Client: Which surface of the target does this nanobody cover? The target is the carrier domain of the polyketide synthase Pks15/1 from Mycobacterium bovis.

Target sequence: ELLVGLVCLQAAAVLGRPSAEDVDPDTEFGDLGFDSLTAVELRNRLKTATGLTLPPTVIFDHPTPTAVAEYVAQQM

Starting nanobody: QLQLVESGGGLVQAGGSLRLSCTASGSTAIMGWFRQGPGKEREFVAVIVTKTGATYYVDSVKGRFTISRDNAKNTLYLQMNSLKSEDTAVYYCAARSSRPGDYGDYWGKGTRVTVSS

The two are predicted to dock like this:
């Protein structure tokens, strides 16, 4: 729950959207408009924000903002 | 169990400032502020990552609120400037423990902020 807002803010920034409120945290990244390039960009932003080593596949393995947020929180 | 104690809430006029504090009883990986206004669901306000110091804010408070942390005191702050009536809410401190195997999110009891015209 704590990281869902962070993930949505980063996802909005990657997609060029003005607000994290435009990112439904339970919608799959593909349905939000992510492709392989934007998925890598989101992973890189989350790596910088958290200081974690994240797999290159993390967005594919955890395909919603909520799922990514929970995975990242468990790593911390 | 990680315990969080908020303070600093009160009544303030629109345009005014207020600083909230939250003291954690143990090590945290993430700390943040959430709020629940009258008749509304609890919403994210700001978060800070303990390890990196990175901060993130909901758009409605960007430029007006600043989250920060004093590592020596294990205390989270929210500096709230240029307050508006829509900022009226109970503000909750939240944290995730840095203890391995602790997957729970911990919450304070909240501190009330009322912004009057």
């Amino acid at each position: 729950e704590l990281l869902v807002g962070l993930v949505c803010l980063q996802a909005a920034a990657v997609l060029g959207r003005p607000s994290a409120e435009d990112v439904d945290p339970d919608t799959e990244f593909g349905d939000l408009g992510f492709d392989s390039l934007t998925a890598v960009e989101l992973r890189n932003r989350l790596k910088t924000a958290t200081g974690l080593t994240l797999p290159p596949t993390v967005i594919f393995d955890h395909p919603t903002p909520t799922a990514v947020a929970e995975y990242v929180a468990q790593q911390m | 169990q990680l315990q969080l104690v908020e303070s600093g809430g009160g009544l303030v006029q629109a345009g005014g400032s207020l600083r909230l504090s939250c003291t954690a009883s143990g090590s945290t990986a993430i700390m943040g502020w959430f709020r629940q206004g009258p008749g509304k669901e609890r919403e994210f306000v700001a978060v800070i990552v303990t390890k990196t110091g990175a901060t993130y804010y909901v758009d409605s408070v960007k430029g007006r609120f600043t989250i920060s942390r004093d590592n020596a005191k294990n205390t989270l702050y929210l500096q709230m400037n240029s307050l508006k009536s829509e900022d009226t809410a109970v503000y909750y401190c939240a944290a995730r423990s840095s203890r391995p195997g602790d997957y729970g999110d911990y919450w304070g009891k909240g501190t009330r902020v009322t912004v009057s015209s």

Consultant: It covers a largely hydrophobic patch formed by the target's Leu2, Leu3, Leu6, Leu9, Ala49, Ala73 and Met76, with acidic Glu1 and Glu70 alongside. Numbering runs sequentially along each chain and follows no antibody scheme. Every structure and binding effect we discuss is a computed prediction, with no measurement behind it. Each candidate is compared with the incumbent, the best design so far.

Client: The binder's Thr52 hydrogen-bonds to the backbone of target Ala49 and rests against Thr50. Is Thr52 to Tyr likely to gain or lose affinity?

Consultant: Likely to lose it. The candidate has no reliable modelled pose. A long aromatic side chain probably cannot place its hydroxyl where the short threonine does.

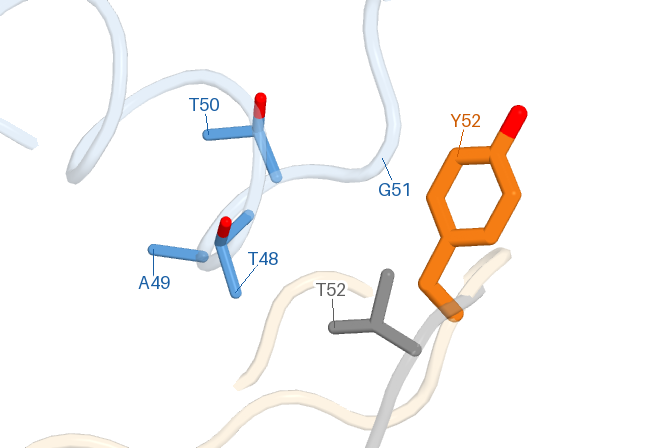
Thr52 to Tyr, with the old side chain in gray, the new one in orange, and target Thr48, Ala49, Thr50 and Gly51 in blue. Dashes in these pictures mark polar contacts in a single prediction; the discussion ignores those that don't recur across predictions.

Client: Binder Tyr103 lies against target Gln74. Assume Tyr103 to Asn is introduced. Is binding predicted to drop?

Consultant: No, it's predicted to rise, and this candidate becomes the incumbent. Asparagine only grazes Gln74. A smaller polar group may suit this spot better than a ring, though no new contact explains the gain.

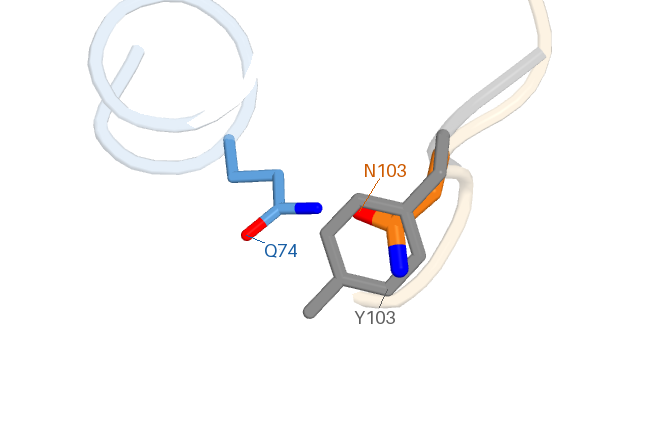
Tyr103 to Asn beside target Gln74.

Client: Binder Arg99 has no lasting contact with the target. Can I order Arg99 to Glu without worrying about losing binding?

Consultant: Yes, binding is expected to hold steady, though the incumbent keeps arginine. Glutamate also stays out of contact, presumably why reversing the charge matters so little.

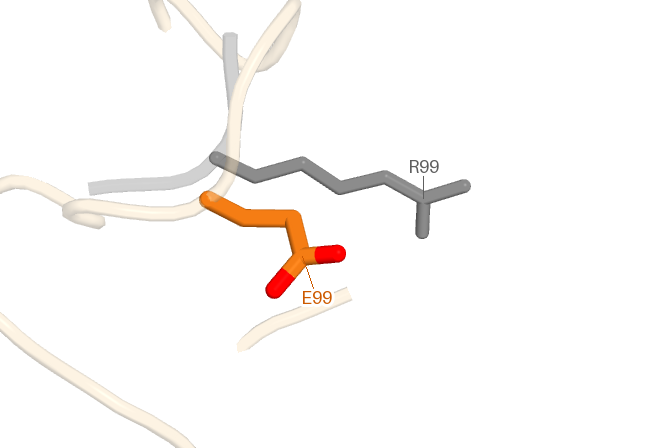
Arg99 to Glu, with no target residue near enough to draw.

Client: Binder Ala94 touches target Leu2. Would Ala94 to Met count as an affinity-maturing substitution?

Consultant: No, it sharply erodes predicted affinity, and no dependable pose emerges. The binder's Ile30, Phe34 and Asp105 also gather around that leucine, so I infer there is little room for methionine.

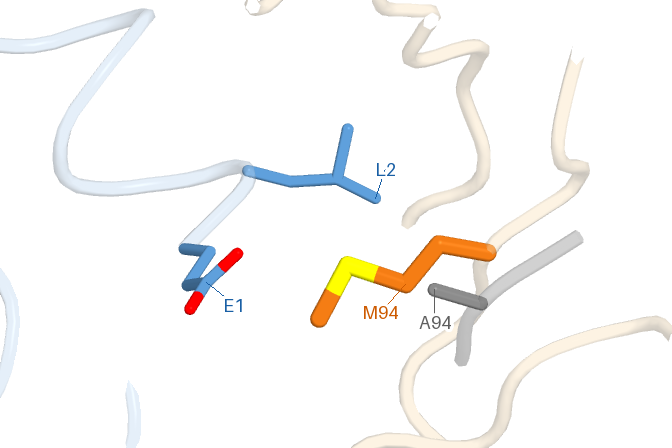
Ala94 to Met near target Glu1 and Leu2.

Client: Binder Ala54 sits against target Ala49. Should I expect Ala54 to Val to leave binding intact, or change it?

Consultant: Change it for the worse, by the prediction. Valine still meets Ala49, so the contacts don't explain the loss. Its branched, nonpolar bulk may be awkward here.

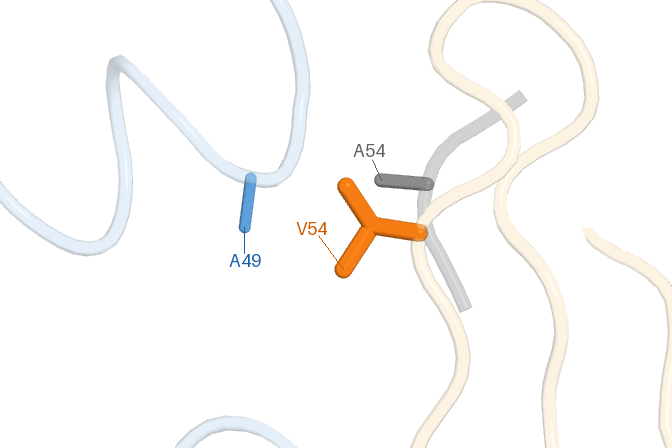
Ala54 to Val beside target Ala49.

Client: Binder Ile30 nestles among target Leu3, Ala73 and Met76. Ile30 to Tyr would impair recognition. True?

Consultant: True, modelled recognition is impaired. Tyrosine keeps those neighbours and reaches target Leu2, as do the binder's Phe44 and Val47. However, binder Arg96 loses its salt bridge to target Glu70, and binder Asp105 leaves Leu2. The ring seems to shift the fit at a cost that the added contacts cannot repay.

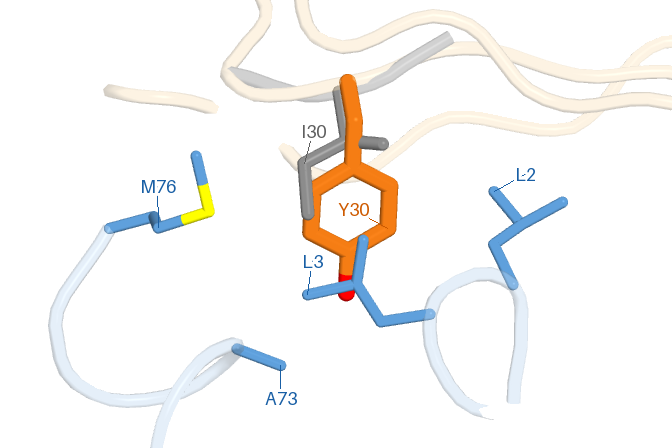
Ile30 to Tyr among target Leu2, Leu3, Ala73 and Met76.

Client: Besides pairing with target Glu70, binder Arg96 leans on Ala73. Is Arg96 to Gly likely to gain or lose affinity?

Consultant: Likely to lose it. Glycine gives up both interactions and merely brushes target Leu2. Binder Phe34 picks up target Glu1 and binder Tyr56 picks up Gln10, but these apparently cannot replace a long, charged side chain.

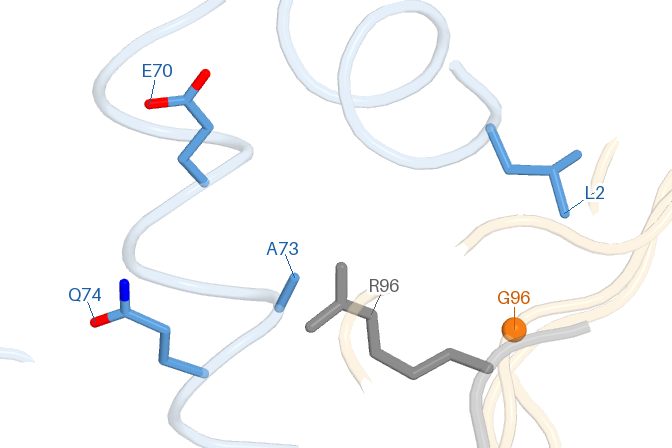
Arg96 to Gly with target Leu2, Glu70, Ala73 and Gln74.

Client: Binder Ala29 contacts target Met76. If Ala29 to Leu goes in, is binding predicted to drop?

Consultant: Yes, it's predicted to drop. Leucine still contacts Met76 and some contacts form elsewhere, but binder Arg96 lets go of target Glu70 and Ala73. The extra bulk plausibly nudges the binder away from that helix.

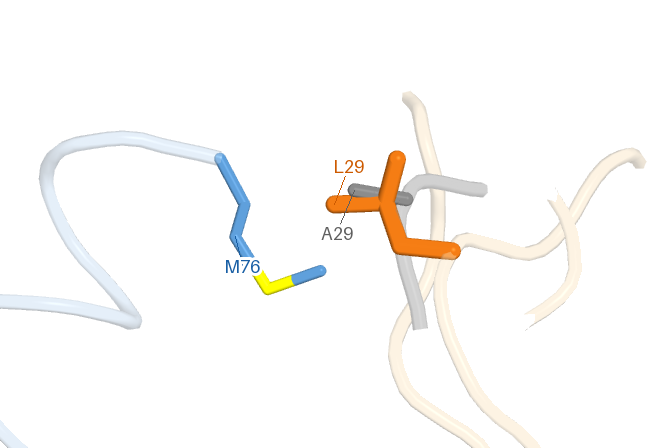
Ala29 to Leu beside target Met76.

Client: Binder Tyr56 lies across target Leu6 and Ala49. Can I order Tyr56 to Arg without risking binding?

Consultant: No, predicted binding drops steeply. Without a trustworthy pose I can't describe new contacts, but a charged group is probably a poor replacement for a ring covering two nonpolar residues.

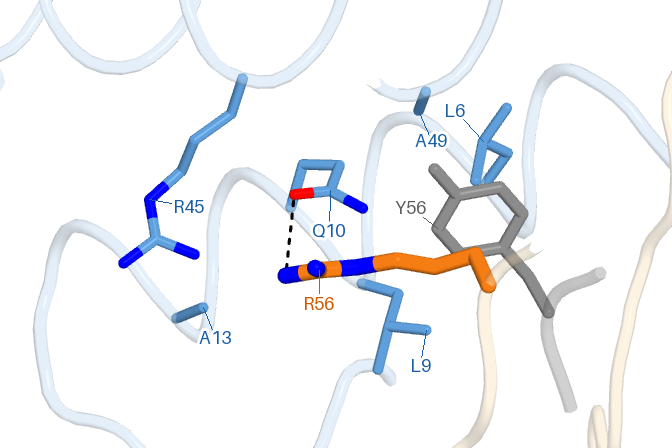
Tyr56 to Arg near target Leu6, Gln10, Arg45 and Ala49.

Client: Back at binder Ala54, which touches target Ala49, would Ala54 to Ser be considered affinity-maturing?

Consultant: Yes, it improves predicted affinity and joins Asn103 in the incumbent. Serine only skims target Thr48 and Ala49. Given the valine result, the position seems to favor something small and polar, although no new hydrogen bond to the target accounts for it.

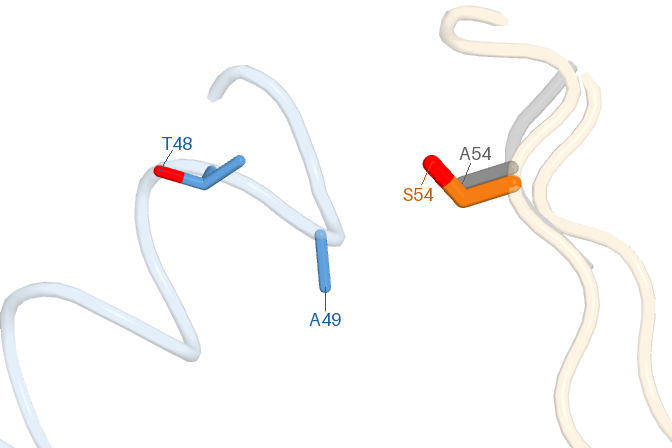
Ala54 to Ser beside target Thr48 and Ala49.

Client: With Ser54 in place, binder Tyr56 still covers target Leu6 and Ala49. Should I expect Tyr56 to Arg to leave this incumbent's binding intact, or change it?

Consultant: Expect a large change for the worse. Arginine reaches target Leu6 and Gln10 but sits near the target's Arg45, where like charges probably repel. The salt bridge to target Glu70 also disappears, as do binder Asp59's hydrogen bond to target Ser19 and binder Ile30's contact with Met76.

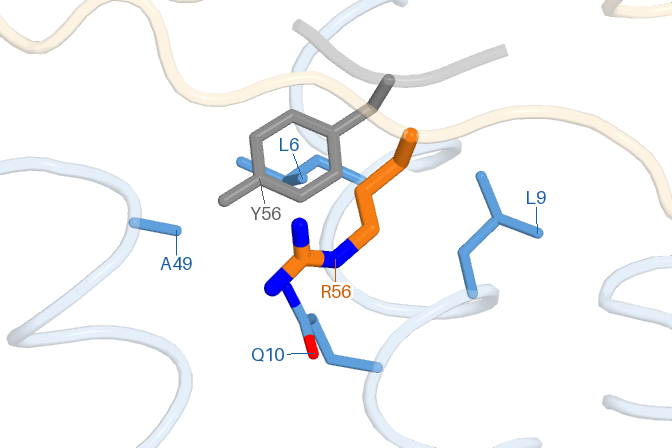
Tyr56 to Arg with target Leu6, Leu9, Gln10 and Ala49.

Client: Binder Val49 only just reaches target Leu6, Ala49, Thr50 and Met76. Val49 to Ile would impair recognition. True?

Consultant: Not true; recognition is predicted to improve greatly, so Ile49 enters the incumbent. Isoleucine settles against target Leu6 and Met76, although binder Ala94 loses touch with Leu2. One extra carbon probably fills a hydrophobic gap that valine leaves open.

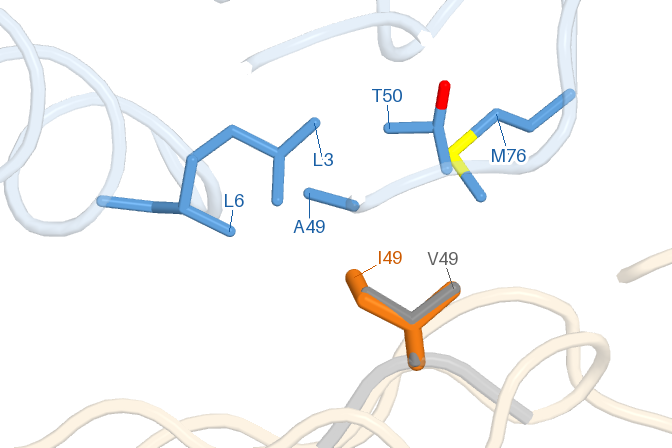
Val49 to Ile among target Leu3, Leu6, Ala49, Thr50 and Met76.

Client: Binder Asp105 rests on target Leu2, close to the like charge of Glu70. Is Asp105 to Tyr likely to gain or lose affinity?

Consultant: Likely to lose a great deal. Tyrosine keeps the Leu2 contact and removes the like-charge pairing, but the binder's Ile30, Val47 and Ile49 part from target Ala73, Leu6 and Met76, respectively. Accommodating the ring appears to disturb the central packing, outweighing any electrostatic relief.

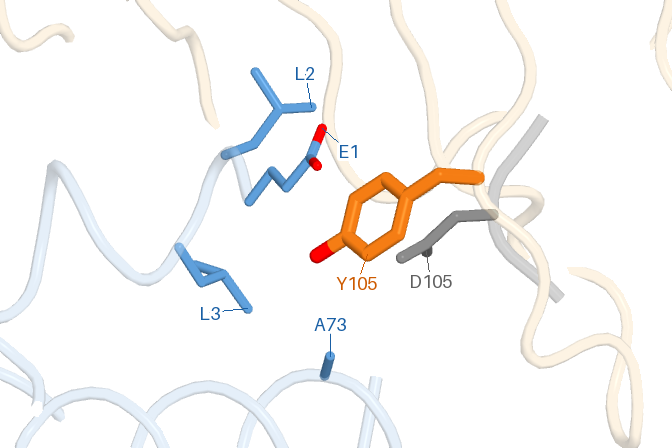
Asp105 to Tyr near target Glu1, Leu2, Leu3 and Ala73.

Client: Binder Lys51 hydrogen-bonds to the backbone of target Gly51. Assuming Lys51 to Arg, is binding predicted to drop?

Consultant: No, it's predicted to stay level, and lysine remains. Arginine preserves the bond and adds packing against Gly51, while binder Ile49 loses target Met76. Those effects may roughly cancel.

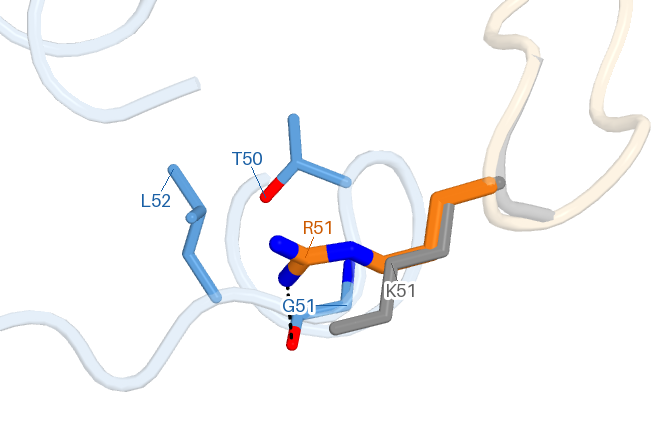
Lys51 to Arg beside target Thr50, Gly51 and Leu52.

Client: Binder Arg96 still engages target Glu70 and Ala73. Can I order Arg96 to Val without worrying about binding?

Consultant: No, computed binding falls heavily. Valine makes only glancing contact with target Leu2, and the salt bridge is gone. The binder's Ile30, Phe44 and Ile49 also lose target Ala73, Leu9 and Met76, respectively, suggesting that arginine helps seat the wider interface.

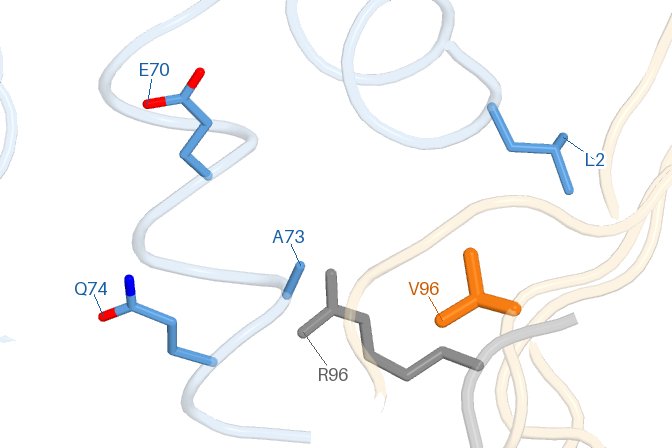
Arg96 to Val with target Leu2, Glu70, Ala73 and Gln74.

Client: Binder Gly104 makes no consistent contact with the target. Would Gly104 to Arg mature affinity?

Consultant: No, predicted affinity stays flat, and glycine is retained. Arginine finds no stable partner either, so adding a positive charge here seems to offer nothing.

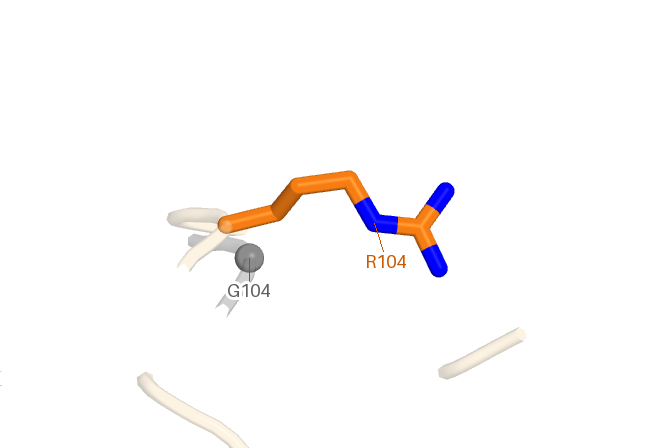
Gly104 to Arg, with no target residue close enough to show.

Client: Binder Asn103 lightly touches target Gln74. Should I expect Asn103 to Gln to leave binding intact, or change it?

Consultant: Expect it to stay intact, with the incumbent unchanged. The longer glutamine makes fuller contact with Gln74 to no evident benefit. Tyrosine makes that contact too, so touching Gln74 is probably not what separates these residues.

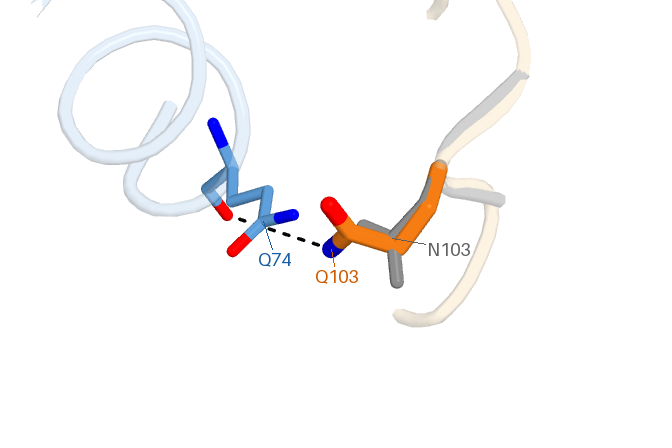
Asn103 to Gln beside target Gln74.

Client: Take binder Arg96 again, with its bridge to target Glu70 and its contact with Ala73. Arg96 to His would impair recognition. True?

Consultant: True, and severely so in the prediction. Histidine touches Ala73 and hydrogen-bonds to its backbone, but forms no salt bridge, and the binder's Ile30, Val47 and Ile49 each shed a hydrophobic contact. Like glycine and valine, a mostly neutral histidine presumably lacks the reach and charge that Glu70 calls for.

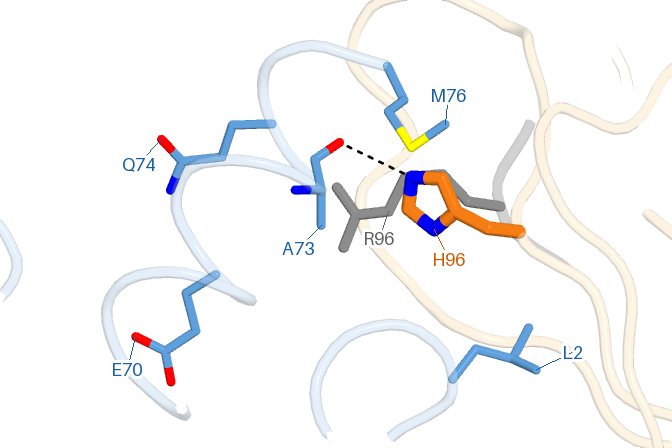
Arg96 to His with target Leu2, Glu70, Ala73, Gln74 and Met76.

Client: Binder Ile30 now contacts target Leu2, Leu3, Ala73 and Met76. Is Ile30 to Trp likely to gain or lose affinity?

Consultant: Likely to lose it by a wide margin, and the candidate finds no convincing pose. Together with the tyrosine result, this suggests a hollow that fits a branched aliphatic side chain but is too tight for a large ring.

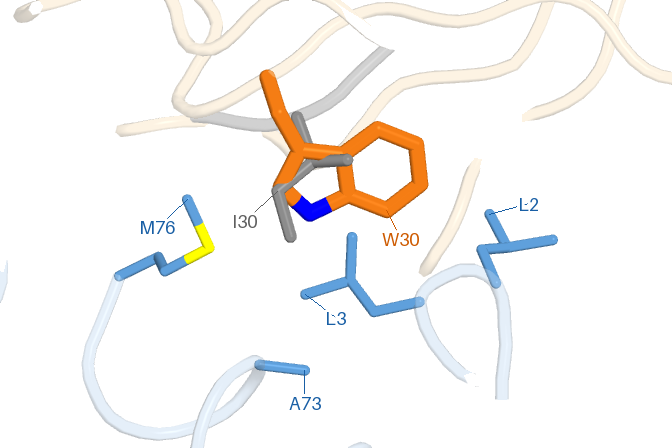
Ile30 to Trp among target Leu2, Leu3, Ala73 and Met76.

Client: Which design comes out best overall?

Consultant: The one carrying Tyr103 to Asn, Ala54 to Ser and Val49 to Ile. Its predicted binding is far better than the starting nanobody's, and its interface is modelled with confidence.

Final sequence: QLQLVESGGGLVQAGGSLRLSCTASGSTAIMGWFRQGPGKEREFVAVIITKTGSTYYVDSVKGRFTISRDNAKNTLYLQMNSLKSEDTAVYYCAARSSRPGDNGDYWGKGTRVTVSS

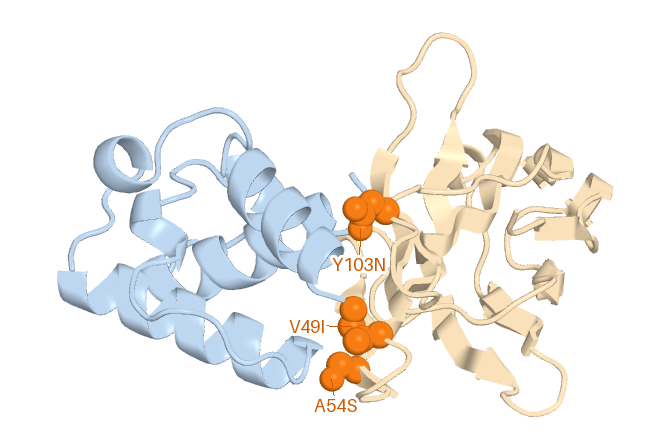
The whole final complex, with the target in pale blue, the binder in pale orange and the side chains that differ from the start as orange spheres.

Client: So what does this target want from a binder?

Consultant: The predictions favor closely fitted hydrophobic side chains over the target's Leu2, Leu3, Leu6 and Met76. On the binder, that means isoleucine at 30 and 49, tyrosine at 56, and small residues at 29 and 94. Phe34, Phe44, Val47 and Trp107 add packing, though no candidate tests them.

Around that core, the predictions favor binder Arg96 paired with target Glu70, Thr52 bonded to the target's backbone, lysine or arginine at 51, serine at 54, and an amide side chain at 103. Binder Arg42 also pairs with target Glu1, and binder Asp59 bonds to target Ser19 and Ala20, both untested. Charge changes at binder positions 99 and 104 make little difference.

They argue against extra bulk at binder positions 29, 30, 52, 54, 94 and 105, against arginine at 56, and against giving up Arg96. The one enlargement that improves predicted binding is a single carbon, added where a hydrophobic side chain falls just short of its neighbours.